Mutating a nanobody against a DUF2922 protein

The target is a DUF2922 domain-containing protein from Lactobacillus equicursoris: MTTTTTELQLTFKSSAGKKKNLNFTSALPNLTADQVKAAASAIAGEKLFVKEGEILYDAPLSAKYIERNVTTVFDDSNH

The starting nanobody, numbered sequentially along its chain, is: QVQLVESGGGPVEAGGSLRLSCAASGRTSAVFSMAWFRQAPGKEREFLSVLIIVIDLPSIADSVKGRFTMSRDPAKITVYLQMNGLKPEDTAVYYCAASSTRGIGKPLGKLENLDWGQGTQVTVSS

Predicted starting complex, target first:
């Protein structure tokens, strides 16, 4: 049996210059770059996630859809 | 123009729960965010929550954080407000709003530029 999951990963530069990722499993599929940039900019503009004075998601850098396919070869967990 | 229809309000006992729904129709492709507000008699309209539609990212006002959560239907432009631990002071008309403005700060910009639903009454008895 194969299961497939897809998530949207946004990558930001923090206020300290480090790369930070934020993952969304419920994002709509096939979003355009403009739609994704608007969402990322809203996150950065509101400074929603701050830790010890560092804005974690300060400037959007990139976004990608990540698809994972998991095929079970065997599963004896309920024998 | 986006048309919004709220449902799920009604009477509830203190400590109880309700789930409000807001279905959007019309030009929904332009909707960037959807929000919940409430207005008690004699008070100004209070911001409760906002959700960025395309990524299902909610932000909840501090006054109701921990009791209220906002979510989206994955298949359509419908948002929900789950209200737990209801108190008599939660009695109000609850409104759904939609914004095409990019950003979620200062409760969605000017309230007059939002598309509003008709509201649904929530009455919490003690």
């Amino acid at each position: 049996m194969t299961t497939t999951t897809t998530e949207l990963q946004l990558t930001f530069k923090s206020s300290a210059g480090k790369k930070k990722n934020l993952n969304f499993t419920s994002a709509l599929p096939n979003l355009t770059a403009d739609q994704v940039k608007a969402a990322a900019s809203a996150i950065a503009g509101e400074k929603l996630f701050v830790k010890e004075g560092e804005i974690l998601y300060d400037a959007p850098l990139s976004a990608k859809y990540i698809e994972r396919n998991v095929t079970t070869v065997f599963d004896d967990s309920n024998h | 123009q986006v048309q919004l229809v709220e449902s799920g309000g009604g009477p509830v006992e203190a400590g109880g729960s309700l789930r409000l729904s807001c279905a959007a129709s019309g030009r929904t492709s332009a909707v960037f965010s959807m929000a919940w507000f409430r207005q008690a008699p004699g008070k100004e309209r209070e911001f409760l929550s906002v959700l960025i539609i395309v990524i299902d990212l909610p932000s909840i006002a501090d006054s109701v954080k921990g009791r209220f959560t906002m979510s989206r239907d994955p298949a359509k432009i419908t948002v929900y407000l789950q209200m737990n631990g209801l108190k008599p002071e939660d009695t109000a008309v609850y409104y759904c709003a939609a914004s095409s403005t990019r950003g979620i700060g200062k409760p969605l910009g000017k309230l007059e530029n939002l598309d509003w639903g008709q509201g649904t009454q929530v009455t919490v008895s003690s």

All structures and binding outcomes here come from prediction, with nothing measured.

The first mutant is D56Y/L57A, in CDR2, where Asp56 rests on target Ser26 and Leu57 on target Phe24 and Ile43. The predicted consequence is much worse binding. No reliable pose emerges. Alanine probably leaves a hydrophobic gap, though the bulky tyrosine could also contribute.

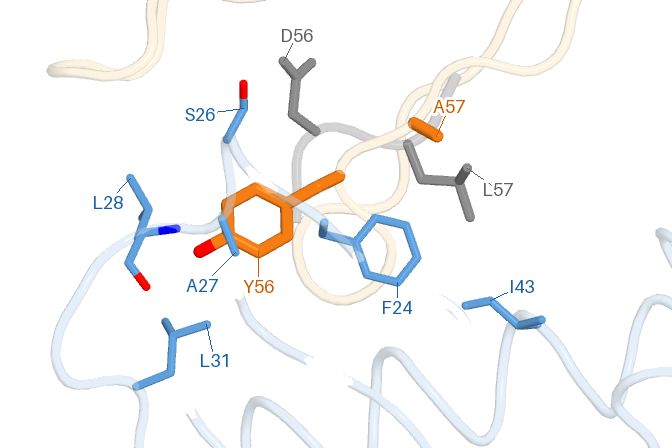
D56Y/L57A near target Phe24, Ser26 and Ile43, with the designs superposed, old side chains gray, new ones orange and target residues blue. Each close-up shows one of several predicted models, with close polar atoms joined by dashes; a bond that most other predictions lack is treated as absent in the text.

D56R/R102L changes the same aspartate beside target Ser26, along with CDR3 Arg102, which lies against Ala38 on the target's helix. Predicted binding goes down sharply, and the model cannot place the nanobody with confidence. A charge is reversed in one loop and removed in the other, and either could be responsible.

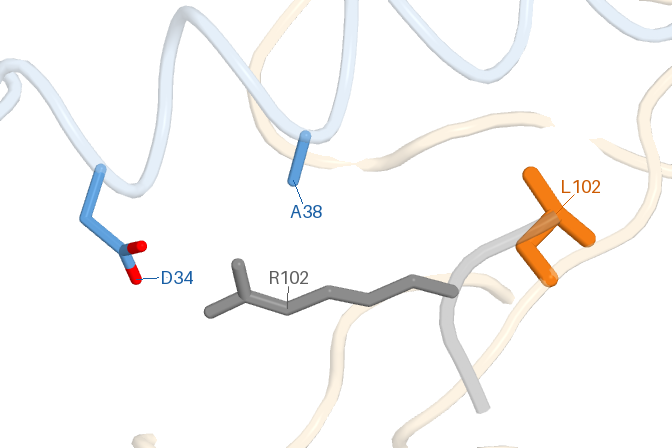
R102L near target Asp34 and Ala38, with the designs superposed.

F32M/I55F modifies two hydrophobic contacts: CDR1 Phe32 covers target Ala38, Ala39 and Ala42, while CDR2 Ile55 meets target Phe24, Ala27 and Ala39. Modelled affinity falls steeply, with no dependable pose. Methionine may cover the alanines less well than a flat ring, or phenylalanine may be too large for position 55.

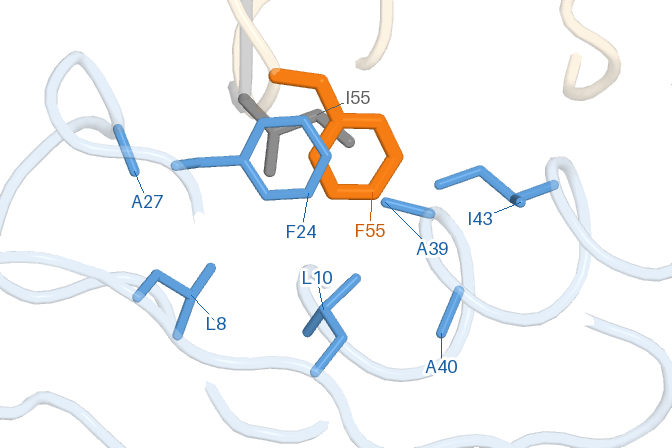
I55F among target Phe24, Ala27, Ala39 and Ile43.

P58A/P107R replaces a proline in CDR2 and another in CDR3, neither in steady contact with the target. In the prediction, binding improves, and this mutant becomes the parent. The new residues make no steady contact either, so any benefit is presumably indirect. Removing a proline frees the backbone, which may let a loop settle better.

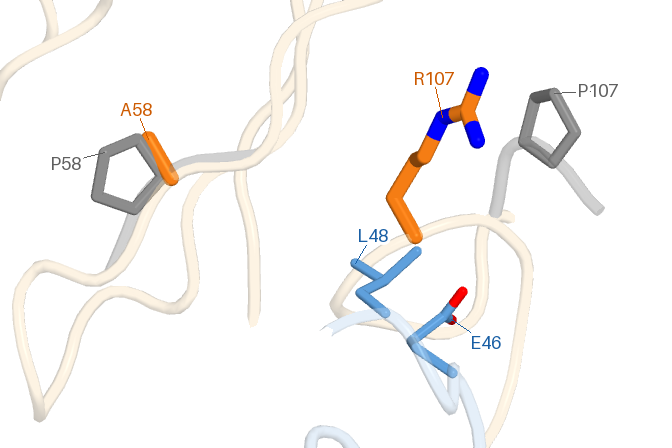
P58A/P107R with target Glu46 and Leu48, the designs superposed.

Next comes I52M/T101R. CDR2 Ile52 only grazes target Ala39 and Ala42, and CDR3 Thr101 has no lasting contact. Computed binding goes down. Met52 does pack against target Ala39, but Arg101 finds no partner, and the parent's backbone hydrogen bond from binder Gly105 to target Glu46 disappears. That loss may outweigh the extra packing.

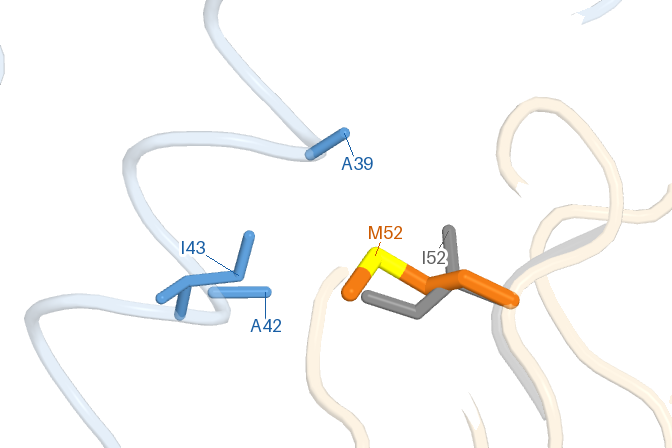
I52M beside target Ala39, Ala42 and Ile43.

V54F alters a CDR2 valine that sits against target Leu28 and Leu31 and forms a backbone-to-backbone hydrogen bond with Leu28. Expected affinity falls a long way. There is no trustworthy pose to inspect, but the ring may fit these leucines less well than compact valine does.

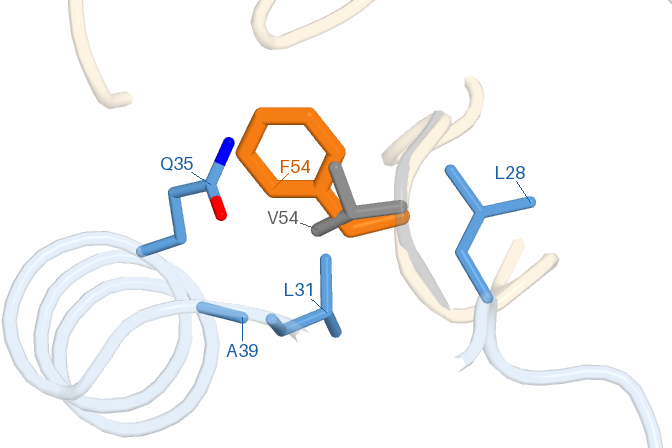
V54F near target Leu28, Leu31, Gln35 and Ala39.

V54F/T101R pairs that mutation at the target's leucines with one at the noncontacting Thr101. Predicted binding worsens. Phe54 keeps the backbone hydrogen bond and touches target Leu31 and Gln35, but no longer packs on Leu28. Target Ala39 gains binder Ile52 and loses Ile55, while Arg101 makes no steady contact. The ring seems to shift how CDR2 sits, although the contacts do not explain why the pair suffers less than V54F alone.

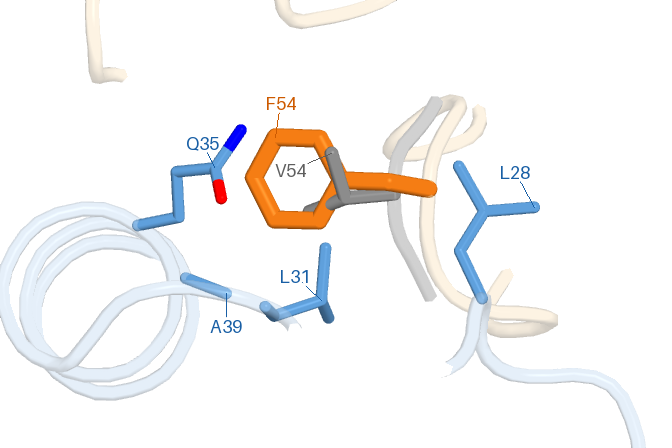
V54F with target Leu28, Leu31, Gln35 and Ala39.

I53W/I55V stays within CDR2. Ile53 has no steady target contact, and Ile55 in this parent touches target Phe24 and Ala39. Modelled binding goes up, making this the new parent. Trp53 merely brushes target Leu28, Val55 keeps both of the isoleucine's partners, and binder Ile52 now packs on target Ala39. The smaller valine may let the loop seat more closely, but its effect cannot be separated from the tryptophan's.

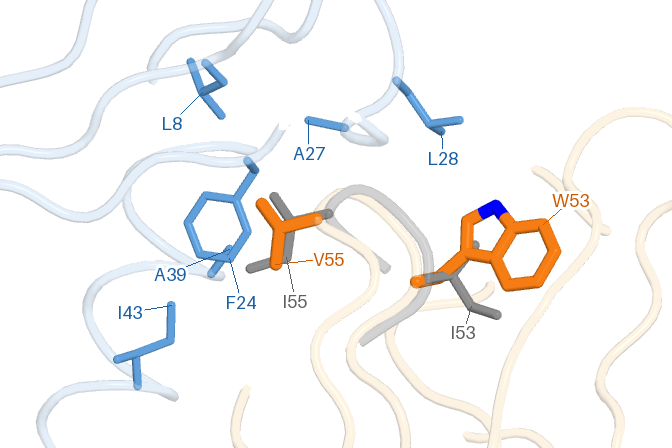
I53W/I55V near target Phe24, Ala27, Leu28 and Ala39.

F32W/G103L enlarges Phe32, which spans target Ala38, Ala39 and Ala42, and CDR3 Gly103, which just reaches Ala42. Predicted affinity falls. Leu103 picks up target Glu46, but Trp32 loses Ala42, and binder Ile52 comes off Ala39. An alanine-rich helix face allows close approach, and added bulk at either position may hold the binder away.

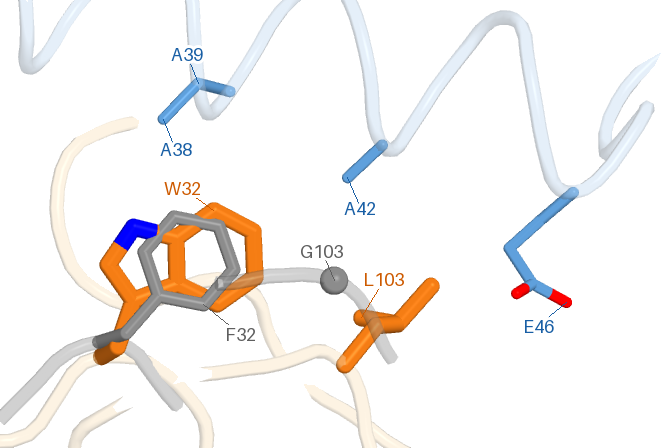
F32W/G103L along target Ala38, Ala39, Ala42 and Glu46.

V54D/G103R puts charges in place of the valine on target Leu28 and Leu31 and the glycine near target Ala42. The computed result is far worse binding, without a credible pose. Burying aspartate against leucines would cost it its hydration, a likely penalty, although the arginine may add to it.

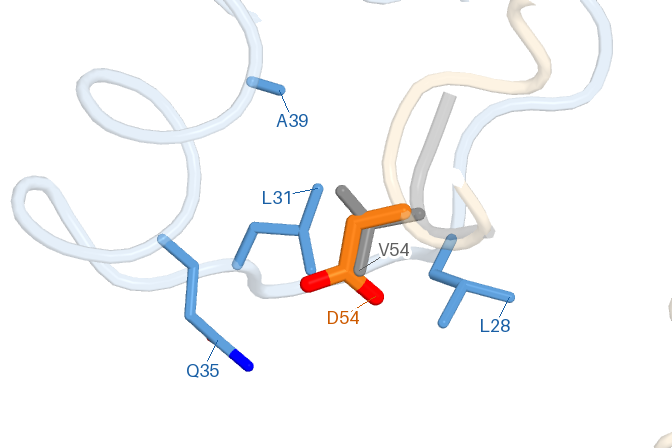
V54D near target Leu28 and Leu31, with the designs superposed.

V54D/V55P changes both adjacent valines, the first on the target's leucines and the second on target Phe24 and Ala39. Predicted binding drops heavily, and the complex has no well-defined arrangement. Besides the charge in a greasy site, proline removes an amide hydrogen and could distort the backbone next to the hydrogen bond with target Leu28.

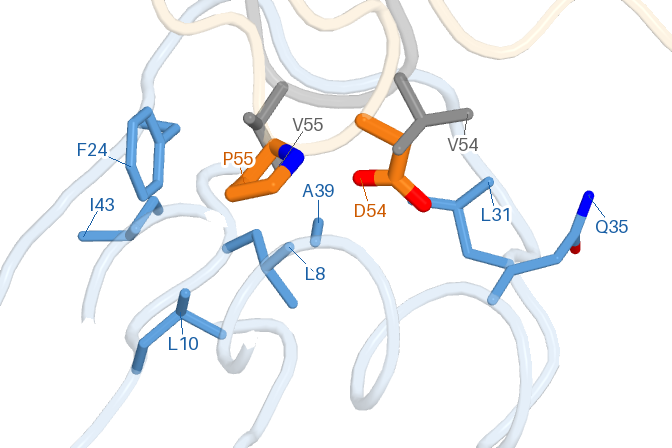
V54D/V55P near target Phe24, Leu31 and Ala39, with the designs superposed.

In L57I/R102Y, the original leucine contacts target Phe24 and Ile43. The arginine, in this parent, lies on target Ala38 and forms both a salt bridge with Asp34 and a hydrogen bond to its backbone. Expected affinity falls greatly. Ile57 keeps the leucine's partners and adds target Phe49. Tyr102 moves along the helix to Ser41 and Ala42, hydrogen bonding to the Ser41 backbone. Losing the Asp34 charge pair is the likelier cause, though isoleucine's different branching may matter too.

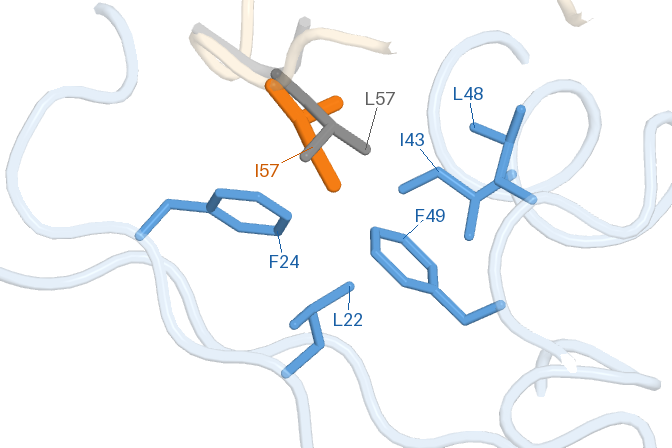
L57I among target Phe24, Ile43 and Phe49.

I52A/I104A trims Ile52, which rests on target Ala39, and CDR3 Ile104, which rests on target Glu46. Binding is predicted to worsen severely, and no convincing pose remains. Both mutations remove hydrophobic surface facing the helix, so lost packing is a reasonable explanation, with each one's share unknown.

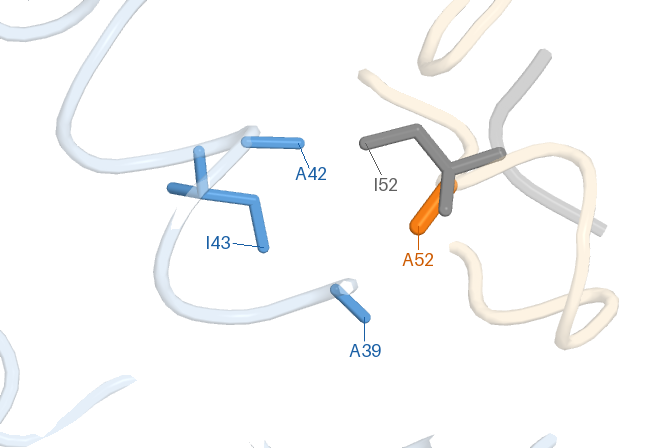
I52A beside target Ala39, Ala42 and Ile43.

T101R is now made alone, at a threonine that still has no steady target contact. Computed binding goes far down, and the nanobody's placement becomes uncertain. Contacts do not explain this. Threonine may help shape CDR3, but the earlier pairs containing arginine here fared less badly, so the effect seems to depend on context.

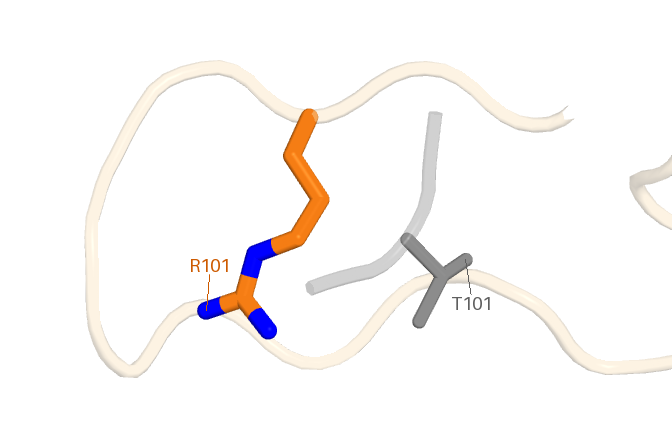
T101R with the designs superposed and no target residue close enough to draw.

V54F is made on the current parent, where the valine still lies against target Leu28 and Leu31. Modelled affinity falls. The backbone hydrogen bond survives, but the ring trades packing on Leu28 for Gln35 while keeping Leu31. With no other mutation present, this suggests that valine's fit against the leucines is worth more than a larger hydrophobic surface.

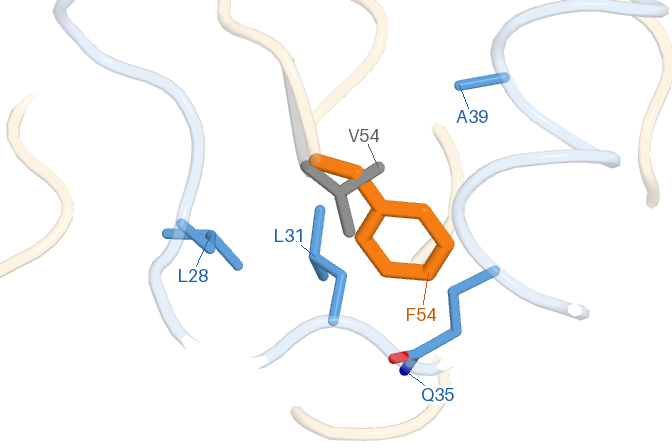
V54F beside target Leu28, Leu31 and Gln35.

K110P changes a CDR3 lysine with no steady hold on the target. Predicted binding improves, and the mutant becomes the parent. Pro110 makes no steady contact either. It may restrict the loop to a useful shape, or removing the charge may help; the contacts cannot say.

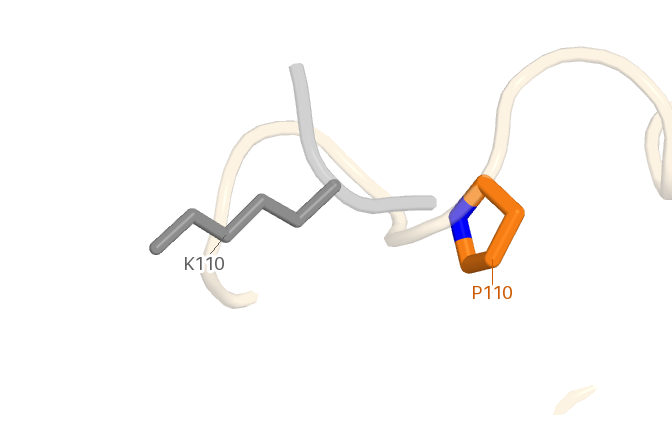
K110P with the designs superposed and no target residue within drawing range.

I52M/V54F combines mutations at Ile52, on target Ala39, and Val54, on target Leu28 and Leu31. Expected binding goes down. Met52 keeps Ala39, and Phe54 keeps its backbone bond while again exchanging Leu28 packing for Gln35. Binder Val55 also loses target Ala39, and Leu57 loses target Phe49, which it touches in this parent. The changes appear to loosen neighbouring CDR2 contacts.

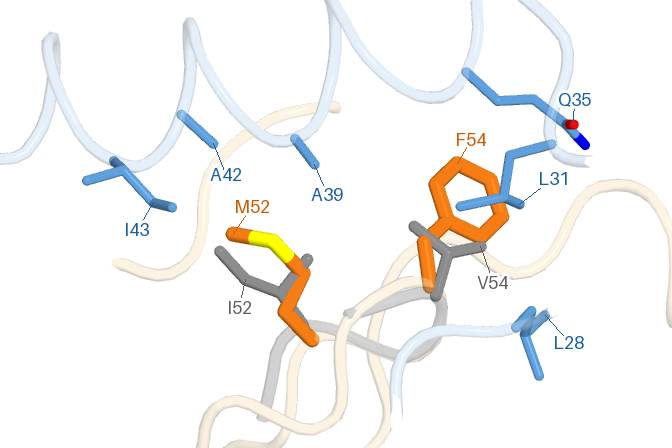
I52M/V54F near target Leu28, Leu31, Gln35 and Ala39.

V54F/G103R alters the same leucine-facing valine and the glycine that skims target Ala42. Predicted affinity falls. Phe54 again lies on target Leu31 and Gln35 with its backbone bond intact, while Arg103 only grazes target Glu46 and forms no salt bridge. The arginine apparently offers too little to offset the ring's poorer fit.

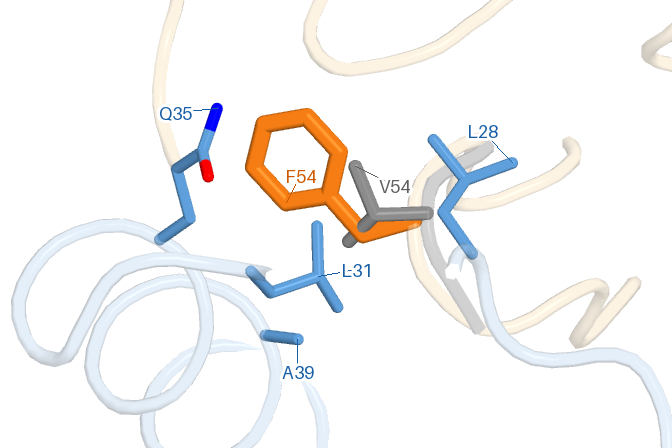
V54F near target Leu28, Leu31, Gln35 and Ala39.

The best design carries I53W/I55V/P58A/P107R/K110P. It is predicted to bind far better than the starting nanobody, with moderate confidence in the modelled interface. Its sequence is: QVQLVESGGGPVEAGGSLRLSCAASGRTSAVFSMAWFRQAPGKEREFLSVLIWVVDLASIADSVKGRFTMSRDPAKITVYLQMNGLKPEDTAVYYCAASSTRGIGKRLGPLENLDWGQGTQVTVSS

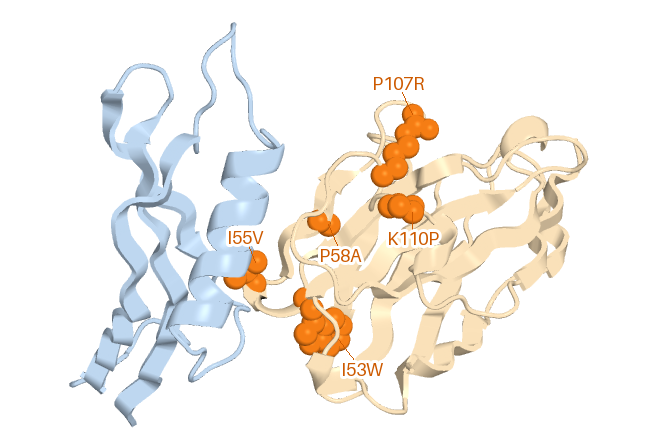
The final complex, with the target pale blue, the binder pale orange and side chains that differ from the start shown as orange spheres.

For this target, the predictions favor a closely fitting hydrophobic CDR2. Val54 packs against target Leu28 and Leu31 and hydrogen bonds to the Leu28 backbone, Val55 meets target Phe24 and Ala39, and Leu57 reaches target Phe24, Ile43 and Phe49. Binder Phe32 and Ile52 cover the alanine-rich helix face. At the edge, Asp56 rests on target Ser26, framework Arg72 bonds to the Ser26 backbone, and framework Pro74 touches target Leu28.

In CDR3, the models favor arginine at 102 to pair with target Asp34, glycine at 103, and isoleucine at 104 against target Glu46 and Leu48, with the Gly105 backbone bonding to Glu46. The clearest mutations to avoid are phenylalanine at 54 and arginine at 101, each unfavorable alone. Evidence from double mutants also argues against charge at 54, extra bulk at 32 or 103, a ring at 55, and alanine at 52, 57 or 104. The predicted gains come from keeping the core side chains compact and hydrophobic while changing loop positions that touch the target little or not at all.